Substitutions in a minibinder against CheW

The target was the chemotaxis protein CheW from Ferrovibrio.

Target sequence: MSTYDVLLVNVSDQAYALPLLQIQEIRGWSPVNPLPDTDAACLGVLNLRGHVLPVFDARMILGKPAAEPKPQDVIVVAMLDGKPLGLLVDSVSDIVEIAAGNISRADQGETWSSGLVEGIATVGEQLVPVLALQKLTGNRLPAIAQAA

Starting binder sequence: FSENDVIVQLFPKKDANRPLTYRVPGELTPEFKDEARREVDKTNYLPIIKPAAEYDLFREIDAVLTYEQIIEVIKRLQ

Modelled complex:
Amino acid sequence: MSTYDVLLVNVSDQAYALPLLQIQEIRGWSPVNPLPDTDAACLGVLNLRGHVLPVFDARMILGKPAAEPKPQDVIVVAMLDGKPLGLLVDSVSDIVEIAAGNISRADQGETWSSGLVEGIATVGEQLVPVLALQKLTGNRLPAIAQAA
Amino acid sequence: FSENDVIVQLFPKKDANRPLTYRVPGELTPEFKDEARREVDKTNYLPIIKPAAEYDLFREIDAVLTYEQIIEVIKRLQ
């Protein structure tokens, strides 16, 4: 039986799941270097051990109320198509294994999907949206290579 | 250095700090993953446990530990 590991995160008091396969590390918030003329959701760039990666505010991407980054916030570092990025979330809560039968993919009748959600995971008795990291940062990744 | 080795990364849930990252020689087995997870659940840390082949971007390792050593390190984090 195959399983699907996810990282549970909180954004504006709502739980979301991120596919663990794409995640490289979890770090506490640190100030970033702002970029001119970028998407408002891009807080700037972080130099992580010689790798320059953009950091995106999940609250802005998900249409949540604006909030300033706080010291207790968390950056989730992911790798998407060979390119690193950071996603700022309010907190992380757990890493869970989800049986394949407990994930409903958003591939048809997507009246409940905004395109940012690739599935719904059942965690205990709770339904948790699984975010499509590629779509959250999609068109922004090419701009990352030009951020220097 | 083997791509089958296990990377164990421990991230504190509170007091946002950088993760502790360890390399454990040997293949990731369900037994190891289950034991490490049980011990980490007793701590204020959250584990990422995956093969080294899946952890390529950041090769900074705090230590190389045996199976028994990483379990003991986790127990001391309580």
């Amino acid at each position: 039986m195959s399983t699907y590991d996810v990282l549970l995160v909180n954004v504006s008091d709502q739980a979301y799941a991120l596919p663990l396969l794409q995640i490289q590390e979890i770090r506490g918030w640190s100030p970033v270097n702002p970029l001119p003329d970028t998407d408002a959701a891009c807080l700037g760039v972080l130099n992580l051990r010689g790798h320059v990666l953009p950091v995106f505010d999940a609250r802005m991407i998900l249409g949540k109320p604006a909030a300033e980054p706080k010291p207790q916030d968390v950056i989730v570092v992911a790798m998407l198509d060979g390119k690193p990025l950071g996603l700022l979330v309010d907190s992380v809560s757990d890493i869970v294994e989800i049986a394949a039968g407990n994930i409903s993919r958003a591939d048809q009748g997507e009246t409940w999907s905004s395109g940012l959600v690739e599935g719904i995971a059942t965690v205990g008795e709770q339904l948790v949206p699984v975010l499509a990291l590629q779509k959250l940062t999609g068109n922004r990744l090419p701009a990352i290579a030009q951020a220097a | 250095f083997s791509e089958n080795d296990v990377i164990v990364q421990l991230f504190p849930k509170k007091d946002a700090n950088r993760p502790l990252t360890y390399r454990v020689p040997g293949e990731l087995t369900p037994e190891f993953k289950d034991e490490a997870r049980r011990e980490v659940d007793k701590t204020n840390y959250l584990p990422i446990i995956k093969p080294a082949a899946e952890y390529d971007l950041f090769r900074e390792i705090d230590a190389v530990l045996t199976y028994e050593q990483i379990i003991e390190v986790i127990k001391r984090l309580q």

All structures and binding outcomes described here were computed by a model that predicts protein structures, and none was measured.

The first design changed Y to M at position 55 and D to K at position 56, and was predicted to boost binding over the starting sequence. Both positions lay in a binder loop. M55 rested against target Q24, as Y55 had. D56 had only grazed Q24, whereas K56 made a backbone hydrogen bond to it and packed against target M79. Binder Q9 also gained a hydrogen bond to the backbone of target I26. Lysine's long aliphatic stem may have suited the methionine better than a short carboxylate did, but neither substitution was tested alone. This design became the parent, meaning the best so far and the basis for further substitutions.

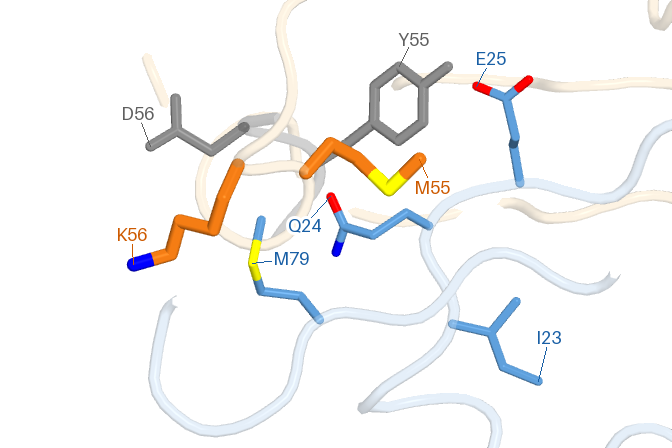
Y to M at position 55 and D to K at position 56 near target I23, Q24, E25 and M79, with old side chains in gray, new ones in orange and target residues in blue. Here and below, any dashes link polar atoms that lie close in one sampled model; the discussion ignores those that don't recur across predictions.

Combining I to Y at position 48 with L to G at position 57 was predicted to diminish binding sharply. In the parent, I48 on the binder's third strand lay against target E25 and I26, while the loop residue L57 made a backbone hydrogen bond to target Q24 and nestled among Q24, H51, M79 and P84. The altered binder docked differently: Y48 hydrogen bonded to target D5 and touched L20 and I95, and G57 held no lasting contact. Either the bulkier ring or the loss of the leucine could have upset the original fit. The parent was kept.

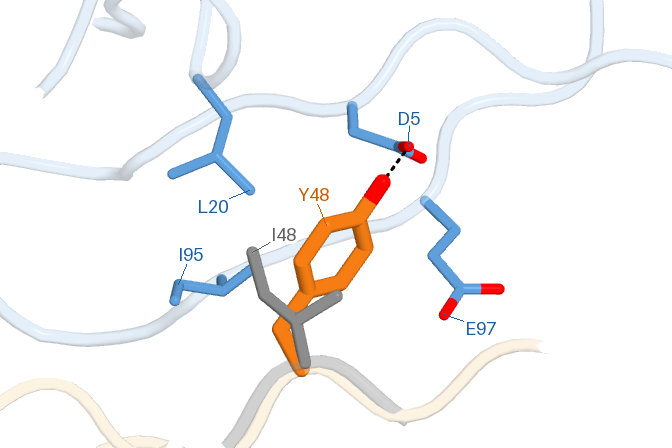
I to Y at position 48, with the parent overlaid on the new pose, near target D5, L20, I95 and E97.

With L to K at position 46, predicted binding was greatly diminished. L46, on the third strand, had packed against target V92 and D94, and the lysine version could not be placed reliably on the target. A positive charge might seem a good match for D94, but the spot probably called for a nonpolar side chain, since partly burying a charge beside a valine is costly. The leucine stayed.

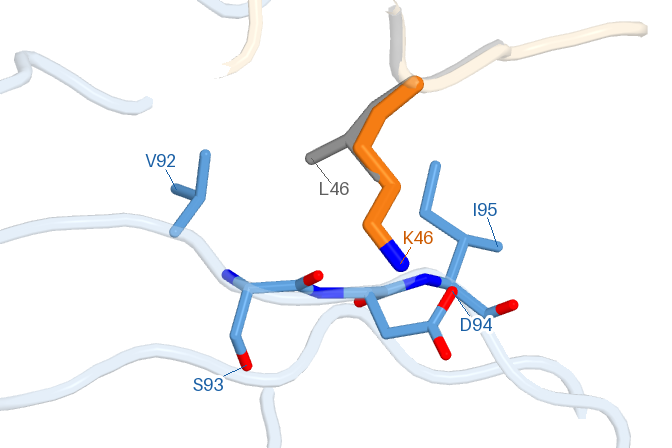
L to K at position 46, overlaid on the parent's pose, beside target V92, S93, D94 and I95.

The next design paired E to N at position 54 with E to Y at position 60, and was predicted to diminish binding by a wide margin. Of these binder loop residues, E54 had made a backbone hydrogen bond to target Q24, and E60 had just brushed target R49. No trustworthy complex emerged afterward. The old contacts did not readily explain so large an effect, because asparagine can make the same backbone bond. Both substitutions were dropped.

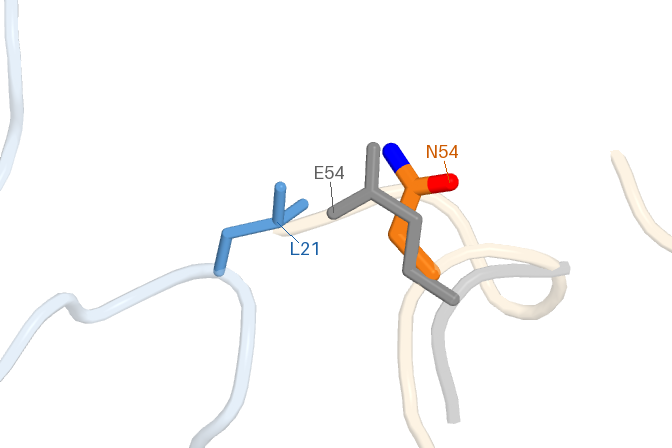
E to N at position 54, overlaid on the parent's pose, near target L21.

Changing F to D at position 58 was predicted to diminish binding severely. Binder F58 had formed a backbone hydrogen bond to target R49, and with aspartate the binder's placement became uncertain. That bond alone did not account for the result, although the ring may have helped shape the loop in a way a small charged group could not. The parent stood.

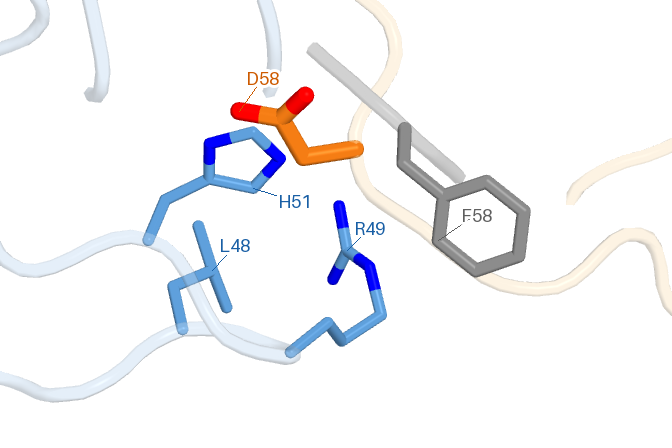
F to D at position 58, overlaid on the parent's pose, near target L48, R49 and H51.

Changing A to L at position 16 was predicted to boost binding substantially. A16, in a binder loop, had scarcely reached target G28, but L16 packed against target I26, R27 and V74. The larger nonpolar side chain likely covered a partly hydrophobic patch that a methyl group left open. Nearby contacts shifted too. Binder N17 gained a hydrogen bond to the backbone of target G28, and binder F11 exchanged target R27 for E25. Binder Q9 stopped packing against E25 and moved its hydrogen bond from the backbone of target I26 to that of Q24. This design became the parent.

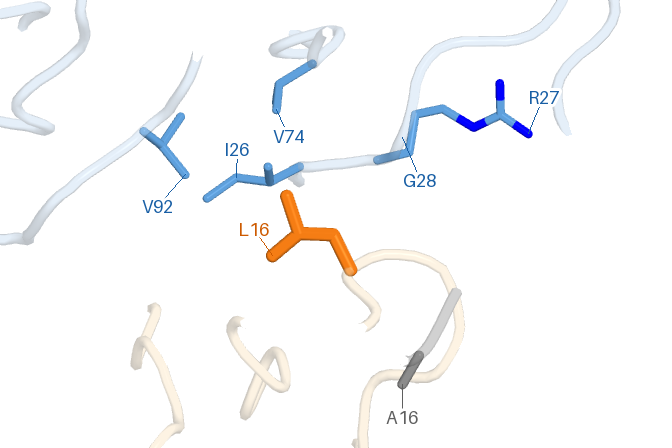
A to L at position 16, with the earlier binder overlaid on the new pose, near target I26, R27, G28, V74 and V92.

Together, Q to M at position 9 and I to A at position 48 were predicted to diminish binding drastically. Q9, on the binder's first strand, had hydrogen bonded to the backbone of target Q24, and I48 had covered target E25 and I26. The new sequence gave no dependable docking. Methionine lacks glutamine's amide and alanine lacks most of isoleucine's bulk, so either loss could have been responsible. Neither substitution was carried forward.

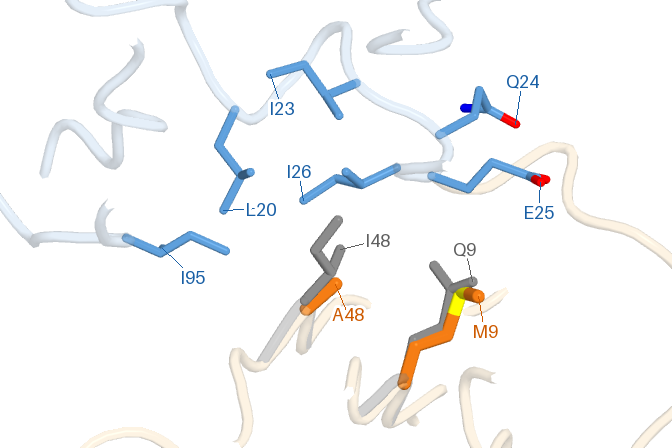
Q to M at position 9 and I to A at position 48, overlaid on the parent's pose, near target L20, I23, Q24, E25, I26 and I95.

A design with D to K at position 41 was predicted to boost binding. D41, on the binder's first helix, had held its negative charge close to target D94, and K41 formed a salt bridge with that same residue. Turning a repulsion into an attraction apparently outweighed the loss of a salt bridge between binder K33 and target E97. K41 joined the parent.

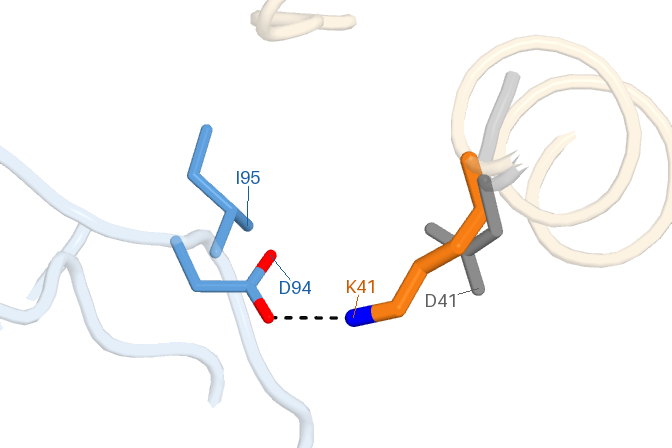
D to K at position 41 beside target D94 and I95.

Substituting V to T at position 64 and Y to K at position 67 left predicted binding essentially unchanged. These positions, on the binder's fourth strand and second helix respectively, had no persistent contact with the target before or after, which presumably explained their tolerance. The parent was retained.

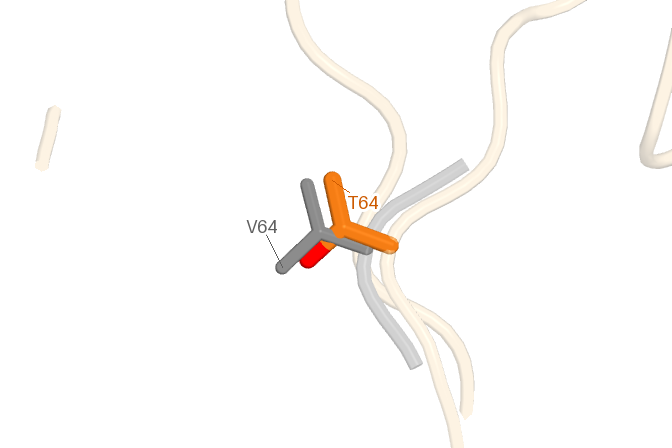
V to T at position 64, with no target residue near enough to be drawn.

For M to R at position 55 plus F to Y at position 58, binding was predicted to stay about level. R55 skimmed target Q24 as M55 had, and Y58 kept the backbone hydrogen bond to target R49. Binder Q9 lost its bond to the Q24 backbone with no evident net cost. Set beside the aspartate result, this suggested that position 58 was comfortable with an aromatic ring, with or without a hydroxyl. The substitutions were not adopted.

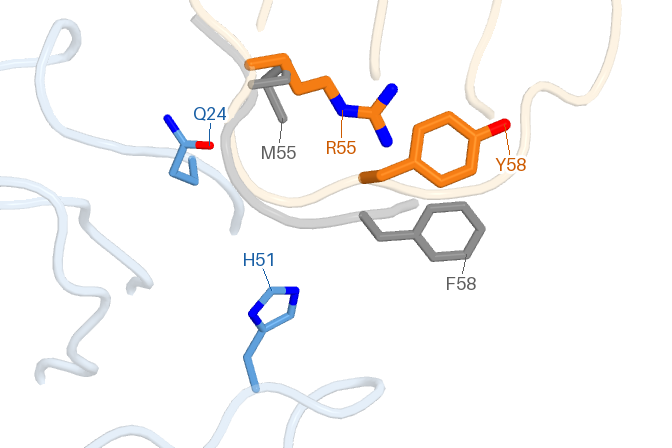
M to R at position 55 and F to Y at position 58 near target Q24 and H51.

Going from K to L at position 41 was predicted to diminish binding. The salt bridge to target D94 gave way to a glancing contact, and a new backbone hydrogen bond between binder L57 and target R49 did not make up the difference. Since leucine also avoided the original repulsion, lysine's advantage probably came at least partly from the positive charge itself. K41 remained.

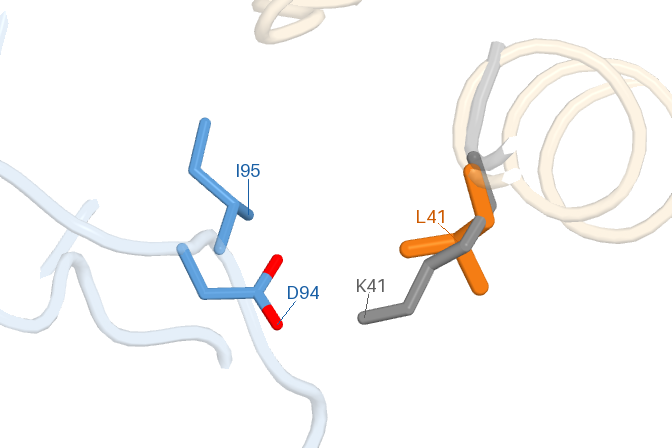
K to L at position 41 beside target D94 and I95.

The substitution of L to V at position 46 made little difference to predicted binding. L46 had lain against target V92 and D94, while V46 lay against I26 and V92. Binder I48 lost its contact with I26, and binder K33 regained its salt bridge to target E97. Given the lysine result, nonpolar character seemed to matter more here than exact size. The parent kept L46.

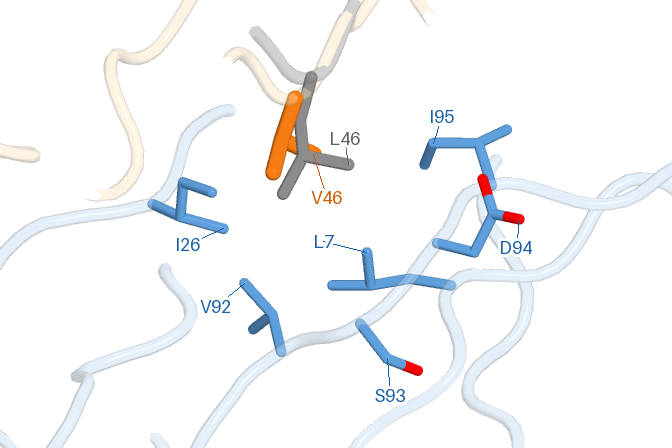
L to V at position 46 near target L7, I26, V92, S93, D94 and I95.

With K to I at position 50, the prediction was for diminished binding. K50, on the third strand, had hydrogen bonded to the backbone of target L20, L21 and I23, whereas I50 found no stable partner. Binder L57 picked up a backbone bond to target R49, which did not compensate. Carbonyls exposed at the end of a helix are good acceptors for a lysine amino group, and that was likely the interaction isoleucine could not replace. The design was set aside.

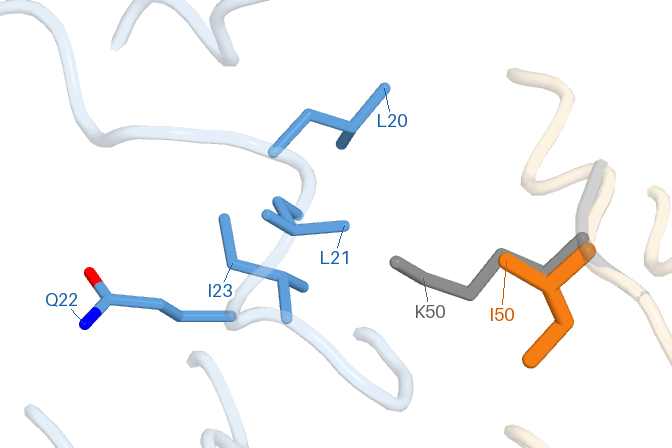
K to I at position 50 beside target L20, L21, Q22 and I23.

A design carrying F to Q at position 11 was predicted to diminish binding heavily. F11, on the first strand, had packed against target E25 and I26, and Q11 instead hydrogen bonded to the I26 backbone. Binder K33 also bridged to target E97, and binder E54 touched target L21. These additions seemed a poor exchange for the ring, perhaps because a polar group must give up bonds to water to make new ones, while burying a nonpolar face is generally favorable. F11 was kept.

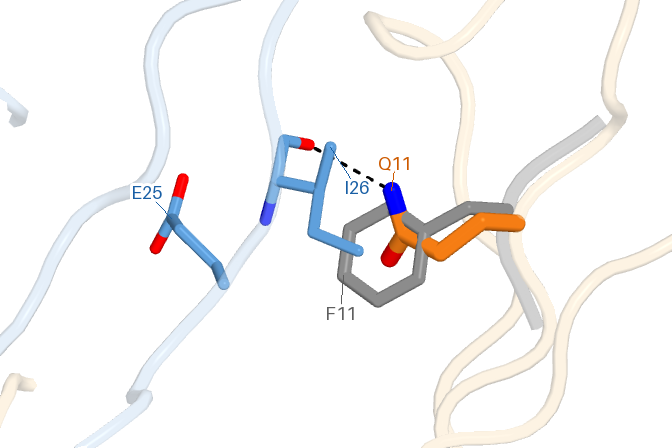
F to Q at position 11 beside target E25 and I26.

Switching M to Q at position 55 was predicted to leave binding much the same. Both side chains made only marginal contact with target Q24. Along with the arginine design, this suggested that methionine offered nothing special at this loop position. The parent was unchanged.

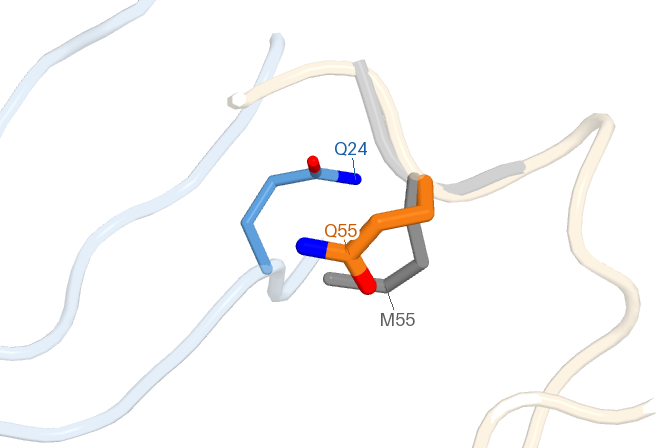
M to Q at position 55 near target Q24.

Substituting L to E at position 57 was predicted to diminish binding. L57 had made a backbone hydrogen bond to target Q24 and packed among Q24, H51, M79 and P84. Of those partners E57 kept only H51, adding a salt bridge to target R49. Binder F58 lost its backbone bond to R49, and binder E54 gained contact with target L21. The charge pair apparently could not replace leucine's fit against the methionine and proline, and L57 stayed.

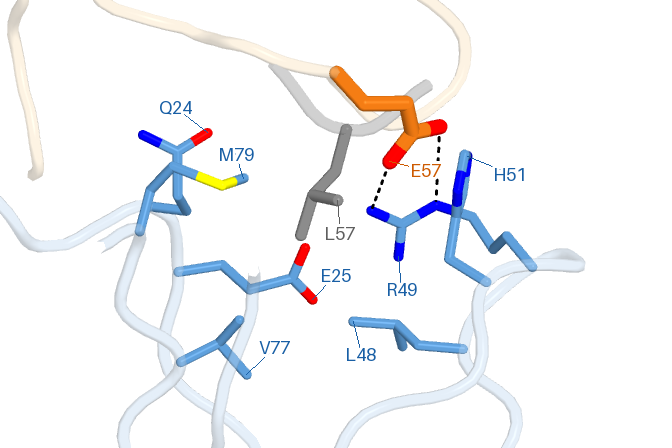
L to E at position 57 near target Q24, E25, L48, R49, H51, V77 and M79.

The best design overall carried A to L at position 16, D to K at position 41, Y to M at position 55 and D to K at position 56, a combination predicted to boost binding greatly over the start.

Its sequence: FSENDVIVQLFPKKDLNRPLTYRVPGELTPEFKDEARREVKKTNYLPIIKPAAEMKLFREIDAVLTYEQIIEVIKRLQ

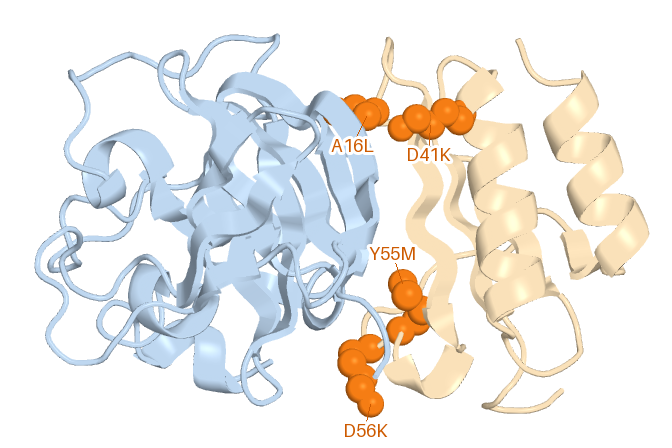
The whole final complex, with the target in pale blue, the binder in pale orange and side chains that differ from the start as orange spheres.

The predictions favored a binder that covered the target's strand surface with nonpolar side chains: phenylalanine at position 11 against E25 and I26, leucine at 16 against I26, R27 and V74, and leucine or valine at 46 against V92. Isoleucine at 48 sat on the same surface, although it was never changed alone. In the binder loop facing target Q24 and R49, they favored leucine at 57, reaching H51, M79 and P84, and an aromatic residue at 58.

Around that packing, the predictions favored lysine at binder position 41 to pair with target D94, and lysine at 50 to bond with the target backbone at L20, L21 and I23. Lysine at 56, against target Q24 and M79, was supported only as part of a pair. Positions 55, 64 and 67 tolerated the changes tried. The things to avoid were an acid facing target D94, a nonpolar replacement for the lysine at 41 or 50, and polar or charged replacements for the hydrophobic residues at 11, 46, 57 and 58, even when they brought a new hydrogen bond or salt bridge.